Scientist: An arginine flanked by tyrosines stands out on the sheet of our target, a DUF1795 domain-containing protein from Calditrichota.

The target sequence is: MDYGNALLRRLREEQDKGIYADPRQKLYYVSHQEGEFQFQVRFQEVEKVGIVLDYISIAKEPPIQDVEEINRRLDEQADAVQKRITFLLEDFKLIEMDSQNKRAQLRSYPPYKEEDSRYYYEIVLDEGTRVHFQRYQYSSKQRRYEKVTSQMTVESFTRLINELTDILK

The starting minibinder is: RKELIKEILEELVDEYPEGMEELIFAYDDDVKPDPELLGAIVEALEEYGISLEEFAEVIMPERHVPFRVFIRFIKKYKEEN

Structure prediction before any mutation:
Amino acid sequence: MDYGNALLRRLREEQDKGIYADPRQKLYYVSHQEGEFQFQVRFQEVEKVGIVLDYISIAKEPPIQDVEEINRRLDEQADAVQKRITFLLEDFKLIEMDSQNKRAQLRSYPPYKEEDSRYYYEIVLDEGTRVHFQRYQYSSKQRRYEKVTSQMTVESFTRLINELTDILK
Amino acid sequence: RKELIKEILEELVDEYPEGMEELIFAYDDDVKPDPELLGAIVEALEEYGISLEEFAEVIMPERHVPFRVFIRFIKKYKEEN
């Protein structure tokens, strides 16, 4: 199943309705079930070749309750992200493996530097069945970080979805 | 209590802006964060009776400094000083 292309079609259908879920940030929200996976995507715009993306969440059914299996999956998934999510600006580095909270946190490294700002992606693996993808900006002038959108090709978006889905399997 | 820690953080960011930024990105074991910032944090923890874990739980969402990375650097600083 090509989850990335199925999800991309769903994003375009939602945009065609022309009604923002969040008008202040001009964001469309999509919730999409495909097979054993639940997708949630927030985005500003999708065109023929590009997307302005805000956030991705993917969850696999059913939840896993065995802590030993969760931790094994998190170790394997964190390794897989570092080896396979290599087509964005920077590679991912495992920042923290938190077995107690059943989470792994990865960030792109080194952060992309532009003037007074640094940009980085964060991938959070959760309970062995979930992944979250978000971009952040740190402003040296404002001394603050905030969630920001990212621009990528629709090809990179569909590849990202397919890789993350396969990692969760 | 969280509001007090947030105020302490604002003052630390104002006084050590580069050091605080370095903590956000200090994922590498070879990185040595600004010892003056680390010292100022330890002094604030002692002055206000704040545990390291309490501070880490606030600094991570407020400044995006990773929780366990922060704890490791503070503990290492205290061992060396």

How do they meet?

Colleague: That arginine is the target's Arg107, touched by binder residues Ile24, Tyr27 and His64. Elsewhere, binder Asp14, Glu21 and Arg68 form salt bridges with target Arg143, Arg118 and Glu96, respectively. Every structure here, like every gain, loss or lack of change, is computed rather than measured.

Scientist: With that design as the baseline, what does Pro17→Leu/Ile24→Thr do?

Colleague: It makes a far poorer predicted binder. In helix 2, Pro17 rests against target Arg143, while Ile24 touches target Tyr138 and hydrogen-bonds to Arg107 through its backbone. The variant has no reliable placement, so its contacts cannot explain the loss.

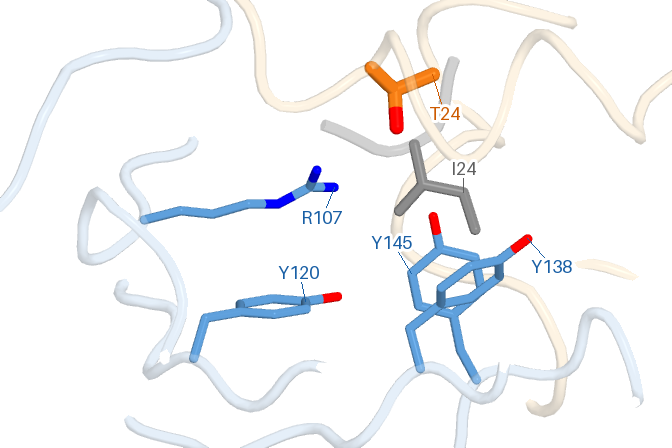
Ile24→Thr near target Arg107 and Tyr138, with the old side chain gray, the new one orange and target residues blue. Each close-up shows one of several predicted models, with close polar atoms joined by dashes; the text counts only contacts that most of the models share.

Scientist: What about Arg63→Glu/His64→Val?

Colleague: That is expected to hurt badly. Arg63 hydrogen-bonds to target Tyr138 and the Arg143 backbone. His64, in a loop, bonds to target Arg107 and Tyr120 and lies against Tyr136 and Tyr145. No dependable complex emerges, plausibly because this polar network is disrupted.

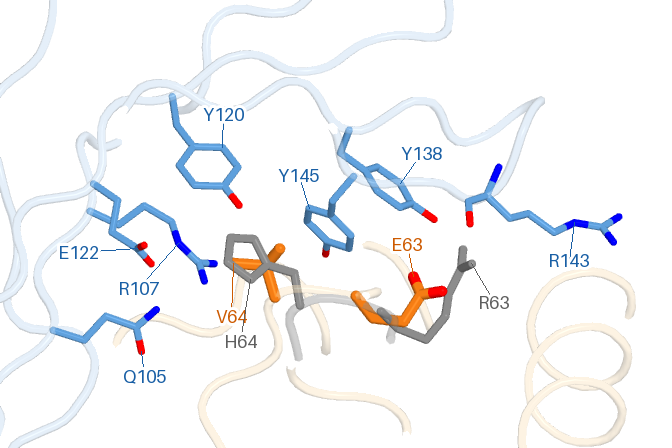
Arg63→Glu/His64→Val beside target Arg107, Tyr120, Tyr138 and Arg143.

Scientist: And Pro61→Glu/Arg68→Leu?

Colleague: This is a better predicted binder and becomes the baseline. Position 61 keeps its backbone bond to target Tyr145. In helix 5, Leu68 gives up the salt bridge but lies against target Glu96 and Asp98, and the backbones of binder Leu68 and Val69 now bond to Glu96. A closer fit along that strand may outweigh the lost charge pair.

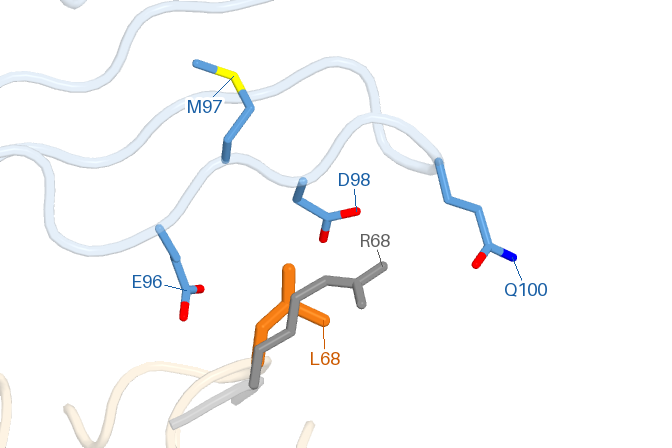
Arg68→Leu beside target Glu96 and Asp98.

Scientist: How does Asp14→Glu/Ile24→Tyr fare?

Colleague: By the model, it is much less likely to bind. Asp14 in helix 1 pairs with target Arg143, and Ile24 sits against target Tyr138. Larger side chains might fit badly, but without a trustworthy pose that remains a guess.

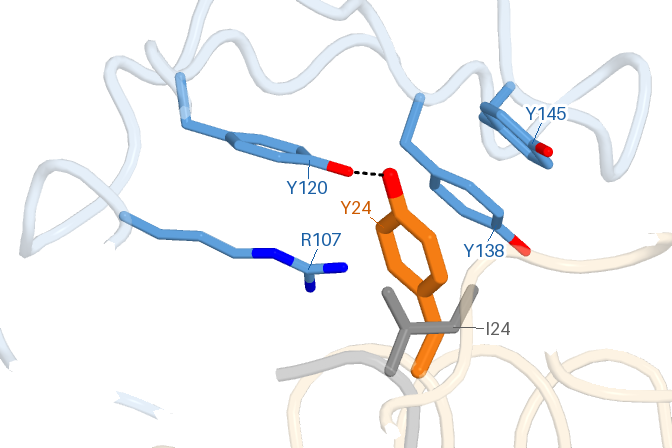
Ile24→Tyr among target Arg107, Tyr120, Tyr138 and Tyr145.

Scientist: What happens with Ile24→Gln/Phe67→Arg?

Colleague: The pair is expected to help, and both mutations carry forward. Gln24 stays against target Tyr138 and exchanges the backbone bond to Arg107 for a hydrogen bond to Tyr120. In helix 5, Arg67 retains the backbone bond to target Glu96 and adds a salt bridge to Asp98, complementing that acidic patch. Either mutation could account for the gain.

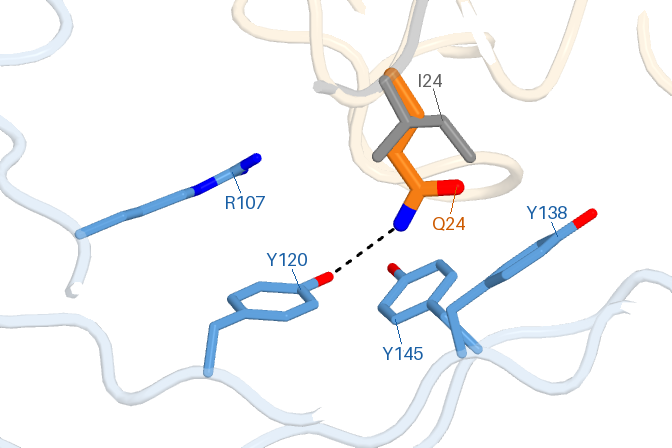
Ile24→Gln near target Arg107, Tyr120 and Tyr138.

Scientist: And Glu47→Lys/Leu68→Arg?

Colleague: That gives a much poorer predicted binder. Position 47, in helix 3, has no lasting target contact either way. Arg68 bonds to the backbone of target Ile95 but loses leucine's contacts with Glu96 and Asp98, and hydrogen bonds elsewhere rearrange. Arginine here may seat helix 5 less well, despite the acids nearby.

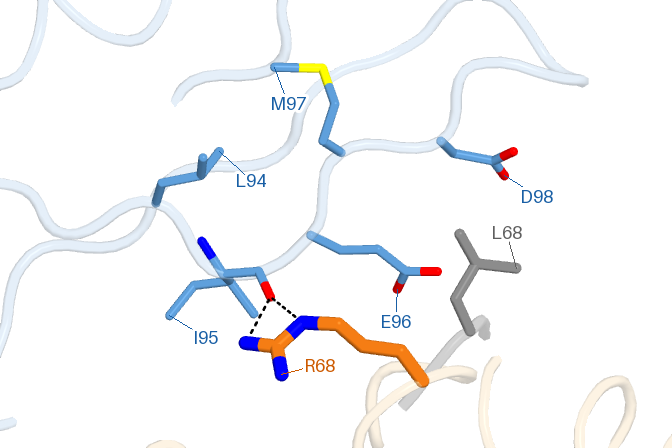
Leu68→Arg alongside target Ile95, Glu96 and Asp98.

Scientist: What comes of Met20→Tyr/Gln24→Leu?

Colleague: Predicted binding is about the same, so the baseline stays. Tyr20 in helix 2 reaches target Tyr138, whereas methionine has no steady contact. Leu24 still touches that ring but cannot make glutamine's bond to target Tyr120. Added packing may offset the missing bond.

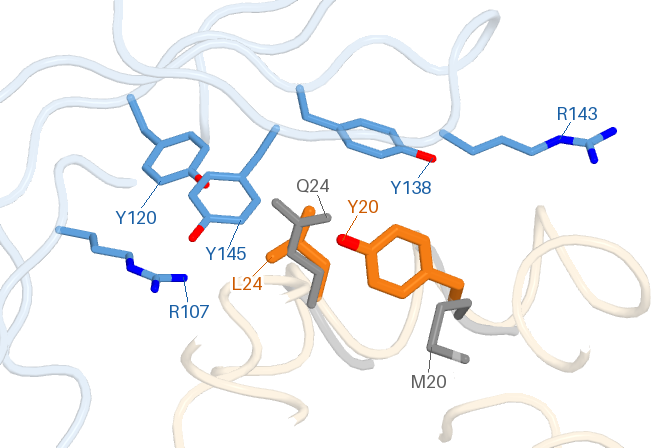
Met20→Tyr/Gln24→Leu near target Tyr120 and Tyr138.

Scientist: How about His64→Phe/Val69→Ile?

Colleague: Binding becomes far less likely, by the model. Phe64 keeps the backbone bond to target Arg107 and still meets Tyr136 and Tyr145, but lacks histidine's side-chain bonds to Arg107 and Tyr120. Ile69 loses the backbone bond to target Glu96 and only grazes the strand. A ring alone seems insufficient at 64, though both mutations may contribute.

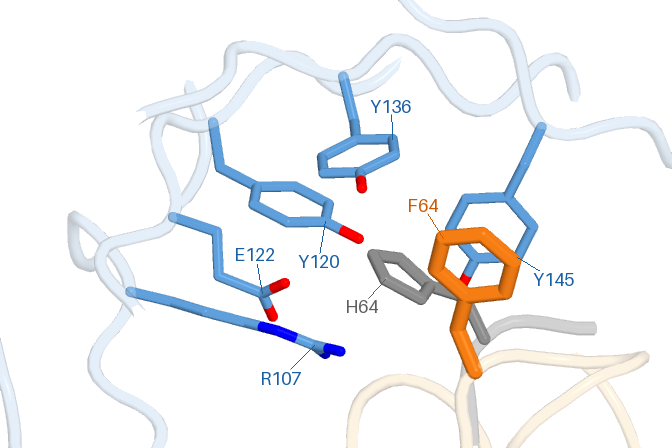
His64→Phe among target Arg107, Tyr120, Tyr136 and Tyr145.

Scientist: And Gln24→Phe/Glu62→His?

Colleague: Those are expected to hurt considerably. Phe24 presses against target Tyr120 and Tyr138, losing the hydrogen bond to Tyr120, and binder Phe25 loses contact with Tyr120 too. Position 62 only brushes target Tyr145 before and after, so the new ring crowding its neighbour is a plausible cause.

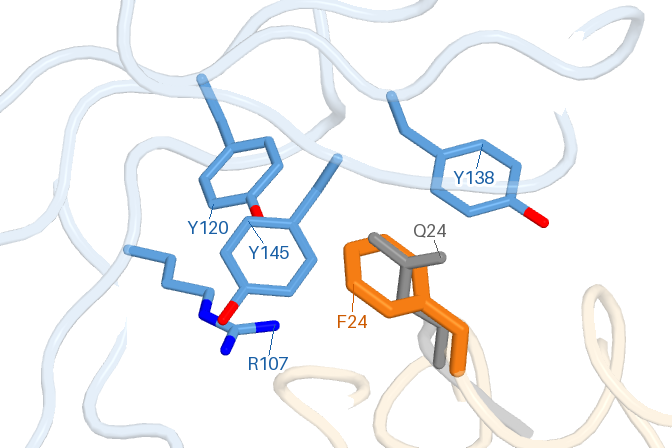
Gln24→Phe beside target Tyr120 and Tyr138.

Scientist: What does Arg1→Met/His64→Arg do?

Colleague: It is more likely to bind, by the model, and becomes the baseline. Neither residue at position 1 holds a target contact. Arg64 gives up histidine's side-chain bonds to target Arg107 and Tyr120, but gains a salt bridge to Glu122 and a hydrogen bond to Tyr136, while still lying against Tyr136 and Tyr145. Those gains appear to outweigh having Arg107's positive charge close by. Binder Gln24 also trades its bond to target Tyr120 for contact with Tyr145.

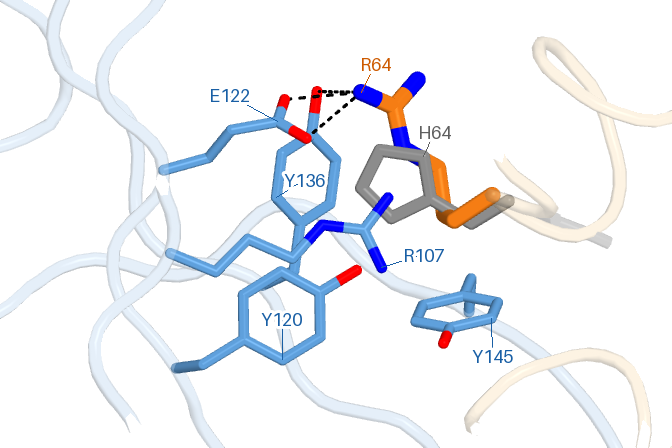
His64→Arg among target Arg107, Glu122, Tyr136 and Tyr145.

Scientist: What about Glu21→Arg/Leu68→Arg?

Colleague: A far poorer predicted binder results. Glu21 in helix 2 pairs with target Arg118 and bonds to Ser140, so reversing its charge probably brings repulsion. The leucine against target Glu96 and Asp98 is also gone. The variant cannot be placed reliably, leaving its new contacts unknown.

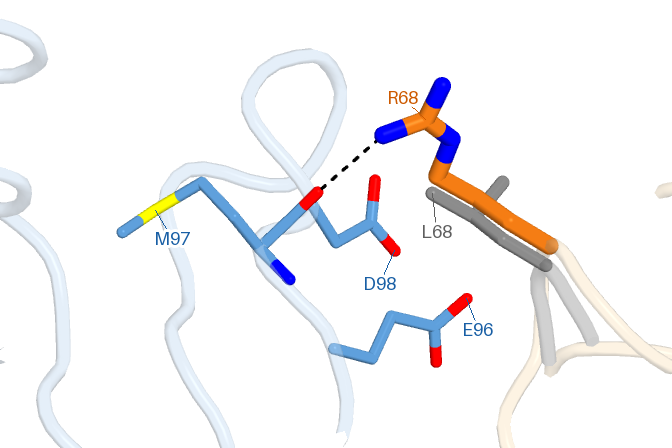
Leu68→Arg near target Glu96, Met97 and Asp98.

Scientist: And Phe25→Arg/Tyr27→Glu?

Colleague: That pair is expected to hurt greatly. Phe25 covers target Pro111, Arg118, Tyr120 and Tyr138, whereas Arg25 touches only the like-charged Arg118. In the following loop, Tyr27 spans target Ile95, Arg107 and Tyr109, but Glu27 keeps only Ile95. Binder Glu21 loses its salt bridge as well. Broad rings seem to suit this surface better than charged chains.

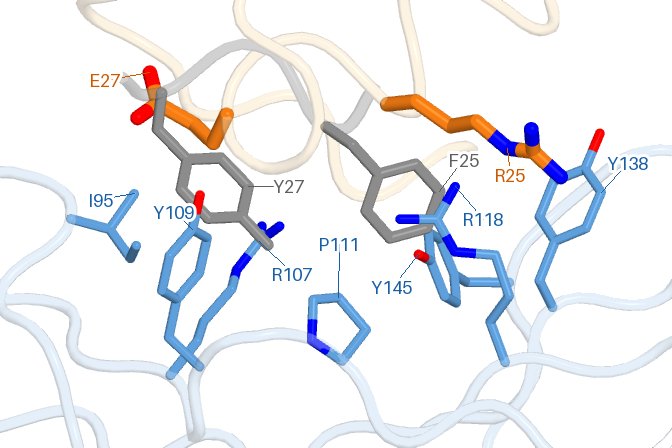
Phe25→Arg/Tyr27→Glu near target Ile95, Tyr109, Pro111 and Arg118.

Scientist: How does Gln24→Val/Pro66→Arg compare?

Colleague: It is a poorer predicted binder. Val24 keeps target Tyr138 and gains a backbone bond to Arg107, but leaves Tyr145. Arg66 touches target Ile95 and Glu96, as proline does. Binder Val13 and Arg63 lose their hold on target Arg143, and binder Asp28 loses its salt bridge to target Lys93. Removing a rigid loop proline might shift the binder, but the cause is unclear.

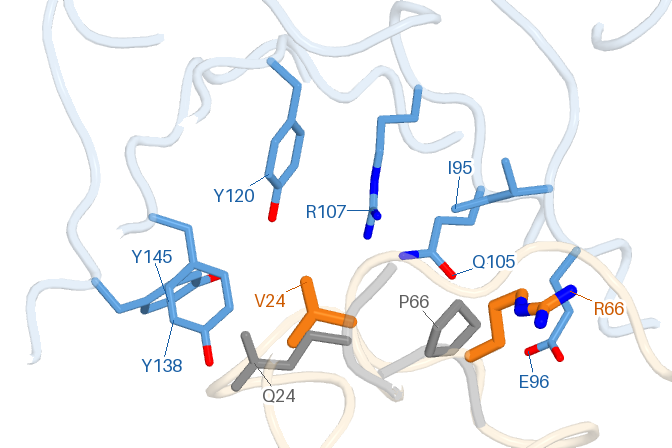
Gln24→Val/Pro66→Arg with target Ile95, Glu96, Tyr138 and Tyr145.

Scientist: What happens with Gln24→Thr/Arg63→Asn?

Colleague: The model makes it much less likely to bind. Thr24 bonds to target Arg107 and Tyr145 but leaves Tyr138. In helix 4, Asn63 merely skims target Tyr145 and loses arginine's bond to the Arg143 backbone, probably because it is too short.

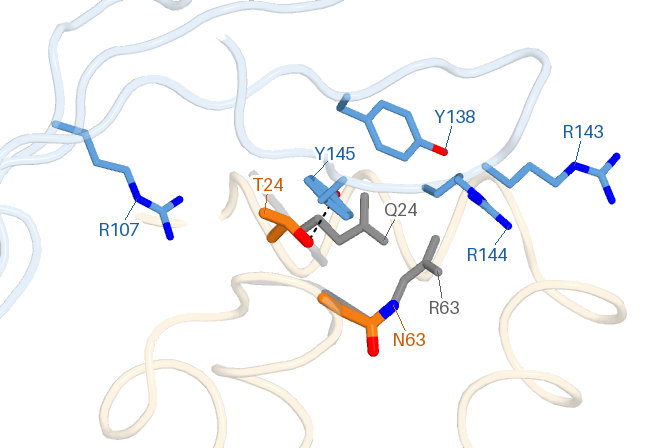
Gln24→Thr/Arg63→Asn near target Tyr138, Arg143 and Tyr145.

Scientist: And Glu21→Gln/Phe25→Val?

Colleague: Together they are expected to hurt severely. Neutral Gln21 still touches target Tyr138 but loses the Arg118 salt bridge and the Ser140 bond. The smaller Val25 maintains none of phenylalanine's contacts. Charge pairing and aromatic packing disappear together, so their shares cannot be separated.

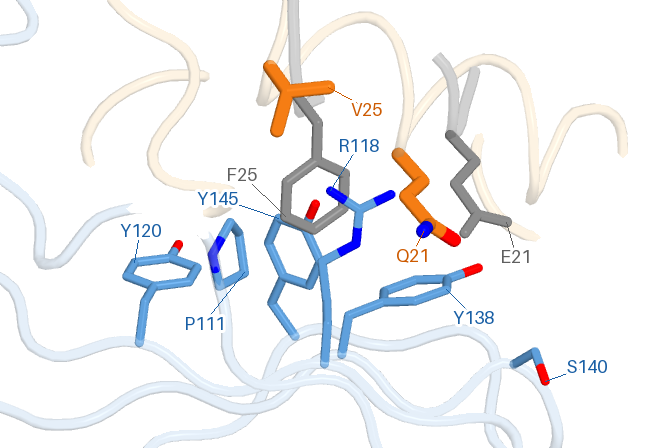
Glu21→Gln/Phe25→Val beside target Pro111, Arg118, Tyr138 and Ser140.

Scientist: Which design comes out best overall?

Colleague: The one carrying Arg1→Met/Ile24→Gln/Pro61→Glu/His64→Arg/Phe67→Arg/Arg68→Leu. It is a far better predicted binder than the start, with a confidently modelled interface.

Its sequence is: MKELIKEILEELVDEYPEGMEELQFAYDDDVKPDPELLGAIVEALEEYGISLEEFAEVIMEERRVPRLVFIRFIKKYKEEN

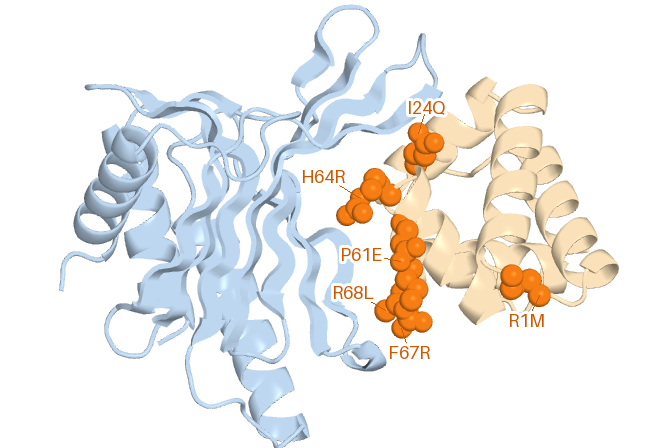
The whole final complex, with the target pale blue, the binder pale orange and side chains that differ from the start as orange spheres.

Scientist: So what does this target want from a binder?

Colleague: The predictions favor an acid at binder position 21 facing target Arg118, and aromatic rings at 25 and 27 covering the tyrosine-rich sheet. They favor long polar side chains at 63 and 64, where arginines reach the target's Arg143 backbone and Glu122. In helix 5, they favor arginine at 67 for target Asp98, leucine at 68, and backbone bonds from 67 through 69 to target Glu96. Glutamine suits position 24, and leucine appears tolerable there alongside binder Tyr20.

Because the mutations come in pairs, these individual preferences are inferences. With that caution, the predictions argue against aromatic rings at 24, nonpolar replacements at 64, arginine at 68, a shorter side chain at 63, and giving up the acid at 21 or the rings at 25 and 27.